# Fitting a minibinder to an FMN reductase-like domain

How can a small helical protein cover a surface where hydrophobic side chains, exposed backbone and charged residues lie side by side? It must bury the greasy parts while giving polar groups partners to replace the water they lose. Here a 90-residue minibinder faces that problem on an NADPH-dependent FMN reductase-like domain-containing protein from Paracoccaceae.

Target sequence: MSPTGGVSPRFRLCRKSIMTTIAIISAGTRTPSQSSALAGCFADRLQGSASSPQPHLIELRTLATSILLATLTGESDTGLRNALQCLQQADAMIMVTPLHNGSYSGLFKMFVDPIEPDAIRSKPVLLAASGGTTRASLALDGPVRSLFGCLRALVAPTVVLATPADWAGPGTPGPELGDRIARASDEIAALIGGLTP

Starting binder, the initial lead: SLSQLSALMEMPSGERASETMTRPEAEPGNEPEVRREERLFDLRRQRRFRRVIRRAGREEGDDEETRAATRRQLRDLDRQIADTLREIAQ

Here is the predicted structure of the unmutated complex.
């Protein structure tokens, strides 16, 4: 068995040189879900370029029971551990939450609760939300941003709010939303690539 | 899932909690040198990101609300950088 102490720099370098990934979290619970549709739009944009980071979409709805049990017991089952590990190992994150009462959803917050303080430190994050009115942008610049500030993540400048009026059809963004999704997606991907010359 | 919750509520919490709370405290790779390298990596990312925020603010530079948001972001990032520097010094 190889010694594991003191070899972290080599292990980290190899991982970073080979592949880059973005974990995309959707906290939507409805069927259909506008949060999940928005998350899918980010994934589609990133998959459309061979040089872009590989997106990994995680639907919190499929983990809802695991998230609740982890809150009650302090232990994460295999599915939730895998999701948290995917998030921790990704080079950047896209976090999409429905807005409830001017803030992130309860399911979103409970998923974030078990994240260790250094697990996403200095990791770029794109914040996005679905629902509400124009006042919902206050949630993205307030409580949602503060949550990731506490975890010392690097919140990307462009945030994306998708209200019901922004959609041209189910899962199809209208032109203004589509443009903002594209800009935010390109921005987060460039933040990963820009970390090395 | 309701049956999973019921089973957990019926377990003796002391015995189960003791078994699940046992975690190795001494792990290889938690040496001070590895931790310092991680903080130096964090610092490089934080400084790179600071340049990005400043550039973005210049592109949006007409609106006072936008300028204020950029200043808040820079203040928060400067606090994170200061924290990282203090941890490196320890």
């Amino acid at each position: 068995m190889s010694p594991t102490g003191g070899v972290s720099p080599r292990f980290r370098l190899c991982r970073k040189s080979i592949m880059t990934t973005i974990a995309i979290i959707s906290a939507g619970t409805r069927t259909p879900s506008q949060s999940s549709a928005l998350a899918g739009c980010f994934a589609d944009r990133l998959q459309g370029s061979a040089s872009s980071p590989q997106p990994h979409l995680i639907e919190l709805r499929t983990l809802a029971t695991s998230i609740l049990l982890a809150t009650l017991t302090g232990e994460s089952d295999t599915g939730l551990r895998n999701a948290l590990q995917c998030l921790q190992q990704a080079d950047a994150m896209i976090m999409v939450t429905p807005l409830h009462n001017g803030s992130y959803s309860g399911l979103f917050k409970m998923f974030v609760d078990p994240i260790e303080p250094d697990a996403i430190r200095s990791k770029p994050v794109l914040l996005a939300a679905s629902g509400g009115t124009t006042r919902a942008s206050l949630a993205l610049d307030g409580p949602v941003r503060s949550l990731f500030g506490c975890l010392r993540a690097l919140v990307a400048p462009t945030v994306v709010l998708a209200t019901p009026a922004d959609w041209a059809g189910p899962g199809t963004p209208g032109p203004e939303l589509g443009d903002r999704i594209a800009r935010a997606s390109d921005e987060i991907a460039a933040l990963i690539g820009g970390l090395t010359p | 899932s309701l049956s999973q919750l019921s089973a957990l509520m019926e377990m003796p919490s002391g015995e189960r909690a003791s078994e699940t709370m046992t975690r190795p405290e001494a792990e290889p790779g938690n040496e001070p040198e590895v931790r310092r390298e991680e903080r130096l990596f964090d610092l490089r990312r934080q400084r790179r990101f600071r340049r990005v925020i400043r550039r973005a603010g210049r592109e949006e530079g007409d609106d006072e609300e936008t300028r204020a948001a950029t200043r808040r972001q820079l203040r928060d990032l400067d606090r994170q950088i200061a924290d990282t520097l203090r941890e490196i010094a320890q």

Every structure and binding outcome here is predicted by computation, and none is measured.

## The helix 3 face and its surroundings

Binder Arg48 rests against target Gly194, and binder Phe49 against target Leu154, Val155, Ala156 and Leu191. What do Arg48Tyr and Phe49Tyr do together?

The variant is predicted to bind far worse, with no reliable placement on the target. Burying a hydroxyl at position 49 may be costly, but either mutation could be responsible.

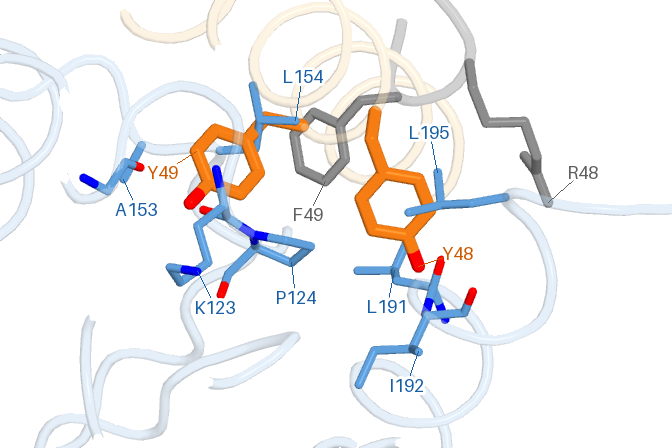
Phe49Tyr and Arg48Tyr overlaid on the earlier pose, with old side chains gray, new ones orange and target residues, including Leu154, Leu191 and Leu195, blue. Each close-up shows one of several predicted models, with close polar atoms joined by dashes; the discussion ignores those that don't recur across predictions.

Binder Glu38 has no lasting partner on the target. Does Glu38Ile matter?

Predicted affinity is about the same, so the starting design remains the current lead. The pose shifts, but isoleucine finds no partner either.

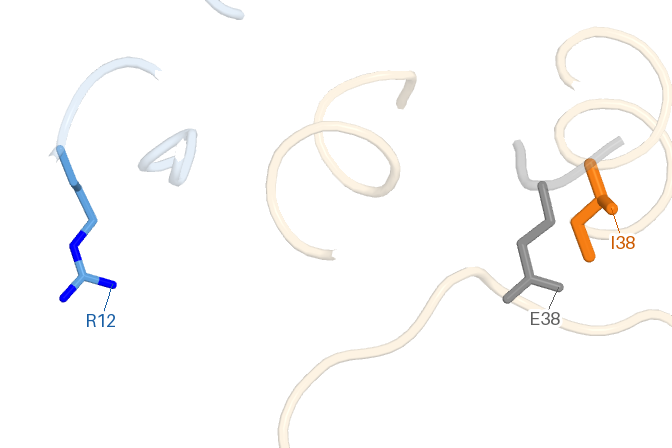
Glu38Ile, shown with target Arg12.

Neither Met21 in binder helix 2 nor Thr70 in helix 4 steadily touches the target. What follows from Met21Leu with Thr70Ile?

The pair brings a predicted gain and becomes the current lead. The binder sits differently, yet neither new residue holds a contact, leaving the gain unexplained.

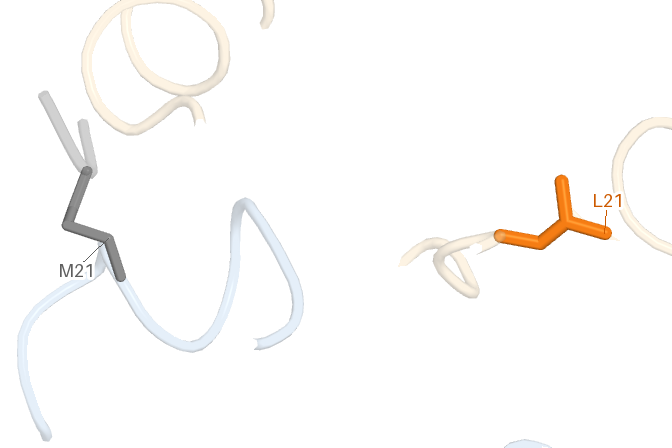
Met21Leu, with the old binder overlaid on the new pose.

Binder Asp42 forms a salt bridge with target Arg121 and a hydrogen bond to Ser122, while binder Val52 meets target Leu191. How does Asp42Val with Val52Ile fare?

The predicted loss is large, and no dependable pose emerges. Valine can make neither polar interaction, a likely cause, although the bulkier isoleucine may contribute.

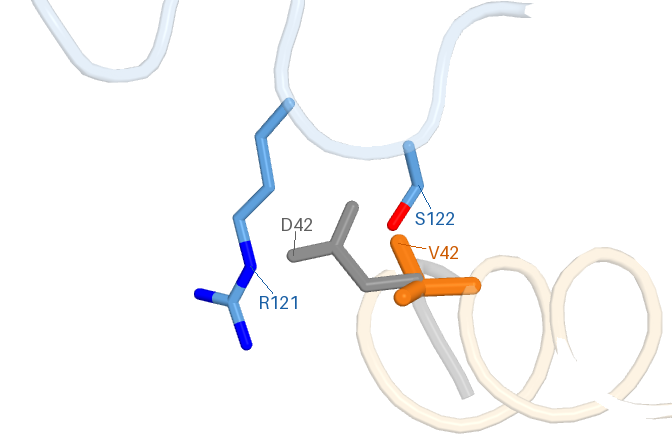
Asp42Val beside target Arg121 and Ser122.

Binder Phe49 occupies the hydrophobic patch, while Gln73 hydrogen-bonds to the target's Val155 backbone and touches its Pro157. What about Phe49Asp with Gln73Trp?

This is expected to be a far weaker binder, and its placement is uncertain. Aspartate would put a charge among nonpolar groups, and tryptophan may crowd the target's backbone; the effects cannot be separated.

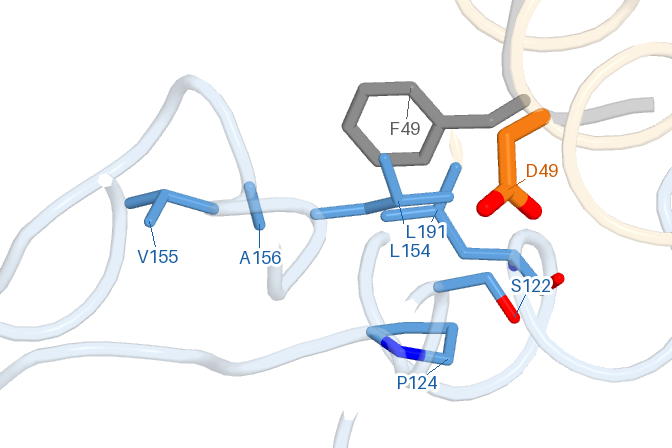
Phe49Asp overlaid on the earlier pose, near target Leu154, Val155, Ala156 and Leu191.

The binder's loop residues Glu10 and Glu27 lack stable target contacts. Do Glu10Tyr and Glu27Val make a difference?

Predicted binding is essentially unchanged, and neither mutation is kept. Despite a shifted pose, neither new side chain engages the target.

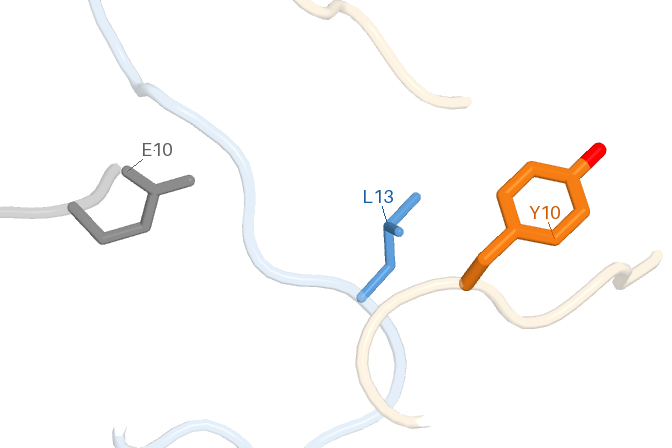
Glu10Tyr near target Leu13, with the old binder overlaid on the new pose.

## Around the target's Arg121 and Ser122

Binder Arg39 lies against target Arg121 despite their like charges, near the salt bridge made by binder Asp42. What happens with Arg39Pro and Asp42Arg?

Predicted affinity decreases sharply, leaving no convincing pose. Charge reversal probably turns attraction into repulsion, and proline may also disrupt helix 3.

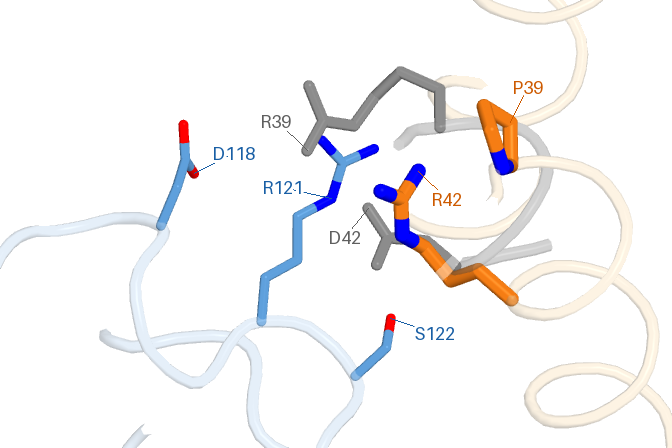
Arg39Pro and Asp42Arg with target Asp118, Arg121 and Ser122.

Asp42Glu keeps the charge facing target Arg121 and Ser122 but adds a methylene group. What does this mutation do alone?

It produces a large predicted loss. Glutamate retains the salt bridge and hydrogen bond, but the binder shifts: its Arg39 leaves target Arg121, its Arg45 loses a hydrogen bond to target Ser122, and its Gln46 leaves target Leu154. Binder Arg45 and Arg48 now touch target Leu195. The longer side chain apparently keeps its own partners at its neighbors' expense.

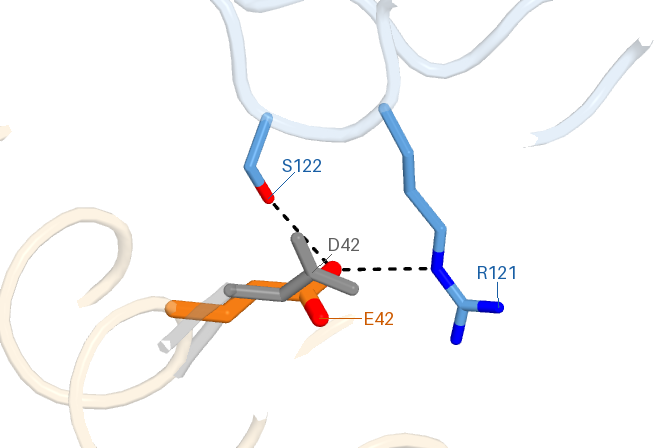
Asp42Glu beside target Arg121 and Ser122.

Binder Arg45 hydrogen-bonds to the backbone of target Arg121 and Ser122 and to the Ser122 side chain, close to the target's positive Lys123. What comes of Arg45Lys with the noncontacting loop mutation Glu10Leu?

The variant is predicted to bind about equally well, and the current lead stays. In a different pose, Lys45 bonds to the target's Ser122 backbone and touches its Leu195, perhaps offsetting the lost bonds. Binder Leu10 has no steady partner.

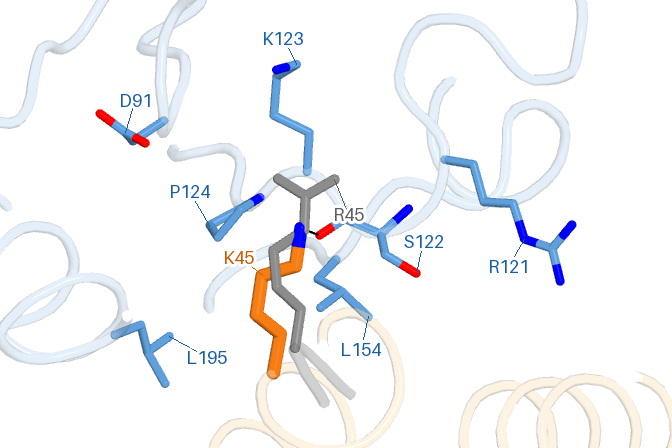
Arg45Lys among target Arg121, Ser122, Lys123 and Leu195.

Binder Thr84 hydrogen-bonds to target Arg121, whereas binder Glu19 makes no regular contact. How do Glu19Ser and Thr84Gln affect binding?

The variant is predicted to bind worse. It adopts another pose in which neither new residue holds the target. The missing hydrogen bond is a plausible cause, though Glu19Ser cannot be excluded.

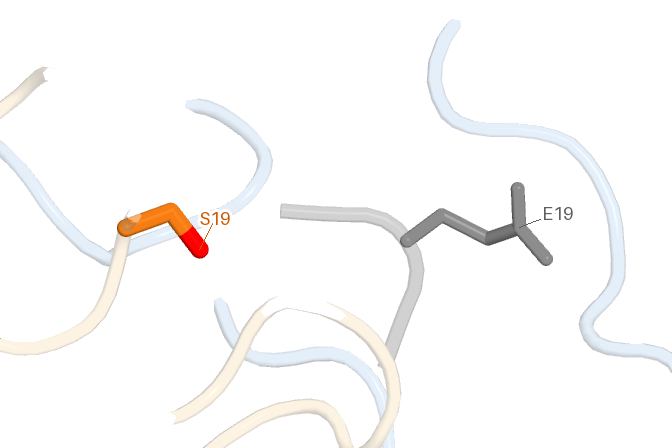
Glu19Ser, with the old binder overlaid on the new pose.

What if Arg45Thr alone puts a short, branched side chain in place of the arginine that bonds to target Arg121 and Ser122?

Predicted affinity decreases. Thr45 touches target Leu154 and Leu195, and a shift brings binder Ala69 against target Asp141. Position 45 loses its hydrogen bonds, and threonine's branching near the backbone may suit the helix poorly.

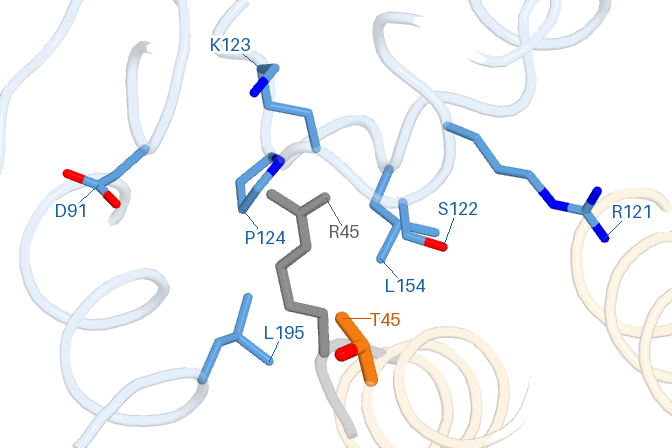
Arg45Thr among target Arg121, Ser122, Leu154 and Leu195.

Arg45Gln replaces that same hydrogen-bonding arginine with a neutral amide, and Ala56Leu enlarges a helix 3 residue with no steady contact. What is their joint effect?

The predicted gain is large, and this variant becomes the current lead. In a new pose, binder Gln45 lies against target Leu195, while binder Leu56 only grazes target Glu187. Arginine's hydrogen bonds are evidently dispensable here. Glutamine may relieve repulsion from target Lys123 while favoring a helix more than threonine does, but neither mutation can take sole credit.

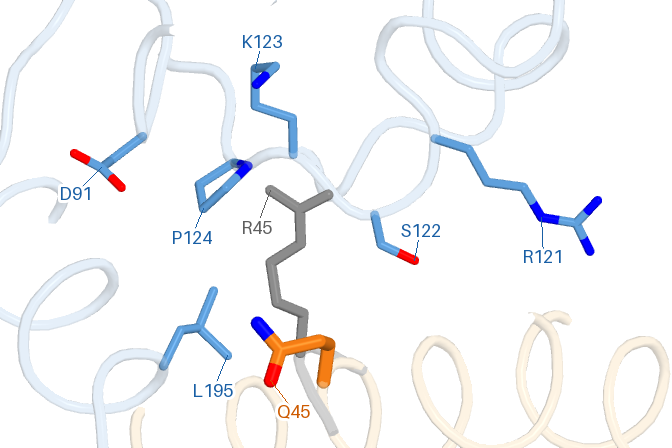
Arg45Gln among target Arg121, Ser122, Lys123 and Leu195.

## The periphery and the target's Val155 backbone

In the current lead, binder loop residue Pro24 touches Phe11 and Arg12 near the target's amino terminus. How does Pro24Trp fare?

It is expected to be a weaker binder. Tryptophan keeps neither contact, and binder Arg72 stops packing against target Asp141. Binder Met9 and Leu21 reach target Cys14, and binder Thr84 bonds to target Arg121, apparently without compensating. Proline's rigidity may help position the loop.

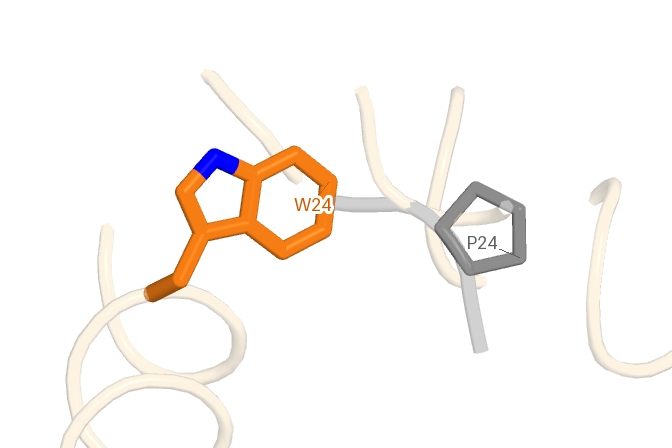
Pro24Trp, with the old binder overlaid on the new pose.

Binder Gln73 hydrogen-bonds to target Arg145 and the Val155 backbone, and nestles against Val155 and Pro157. What does Gln73Ser do?

Predicted affinity increases, and the mutation joins the current lead. Serine gives up Arg145 but keeps the backbone bond and the Pro157 contact as the pose shifts. Making that bond with a shorter, less flexible side chain may let helix 4 settle more comfortably.

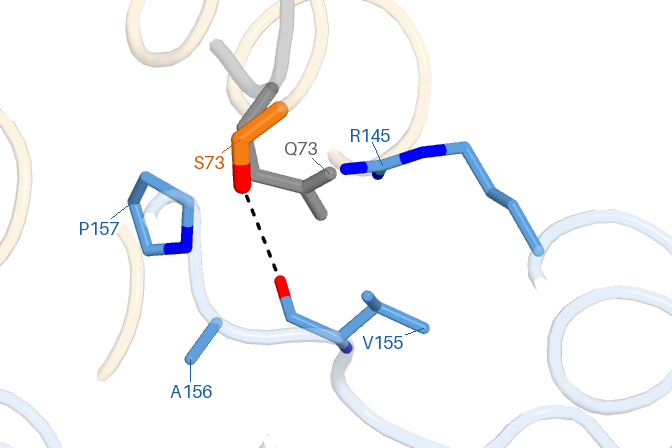
Gln73Ser with target Arg145, Val155, Ala156 and Pro157.

Glu15 and Thr20 in binder helix 2 have no consistent target partners. What results from Glu15Asp with Thr20Pro?

Predicted affinity holds about level, and the pair is not carried forward. Neither new residue engages the target. The shifted pose loses the bond from binder Ser73 to target Val155, suggesting that this bond alone is not decisive.

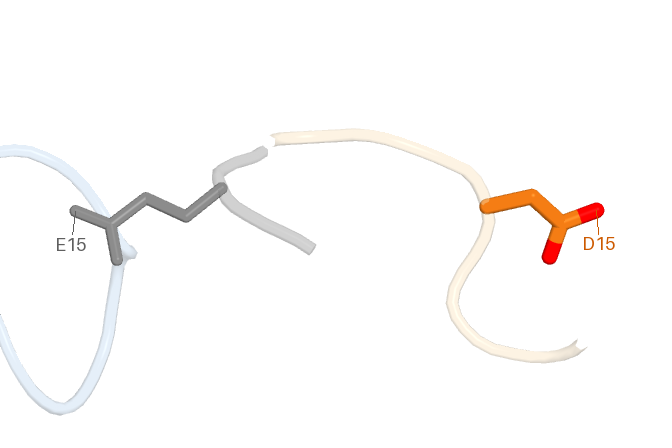
Glu15Asp, with the old binder overlaid on the new pose.

## From the target's Arg121 to its Leu195

Binder Asp42 still pairs with target Arg121 and Ser122, while binder Arg48 touches target Leu195 and bonds to its backbone. What do Asp42Glu and Arg48Ile do in this setting?

The variant is predicted to bind far worse. Glu42 forms salt bridges with target Arg121 and Arg152 but loses Ser122, and Ile48 meets target Gly194 and Leu195 without a hydrogen bond. Binder Thr84 gains a bond to target Arg152, while binder Ser73 loses its backbone bond. Given its earlier effect alone, glutamate's length is a likely cause, though Arg48Ile may add to it.

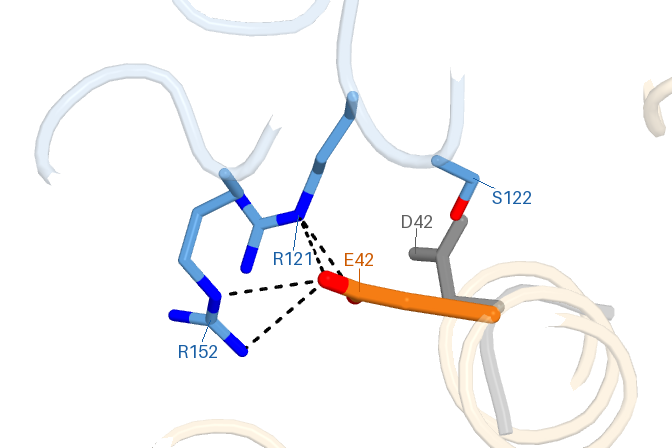
Asp42Glu with target Arg121, Ser122 and Arg152.

## The whole interface

The best design carries Met21Leu, Arg45Gln, Ala56Leu, Thr70Ile and Gln73Ser. It is predicted to bind far better than the start, with a confidently modelled interface.

Final sequence: SLSQLSALMEMPSGERASETLTRPEAEPGNEPEVRREERLFDLRQQRRFRRVIRRLGREEGDDEETRAAIRRSLRDLDRQIADTLREIAQ

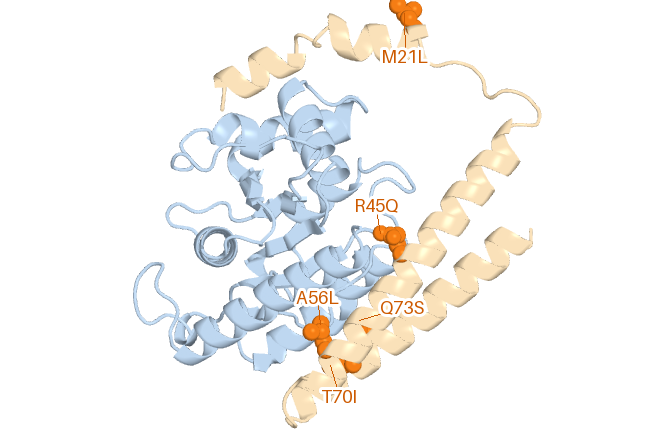
The final complex, with the target pale blue, the binder pale orange and side chains that differ from the start as orange spheres.

The predictions favor a hydrophobic center flanked by well-placed charges. Binder Phe49 and Val52 cover the target patch around Leu154 and Leu191, while binder Ile53, Ala69 and Ile70 surround target Pro157. Acidic binder residues meet the target's arginines: Asp42 pairs with Arg121, Asp76 with Arg145, and Glu87 with Arg121 and Arg152. Of these positions, only 42 is tested alone, and it favors the shorter acid.

The models also favor a small polar residue at binder position 73, proline over tryptophan at 24, and glutamine at 45 together with leucine at 56. They argue against lengthening Asp42 or placing threonine at 45. Less certainly, because the mutations come in pairs, they disfavor removing the negative charge at 42, adding polarity at 49, or replacing Arg48 or Thr84.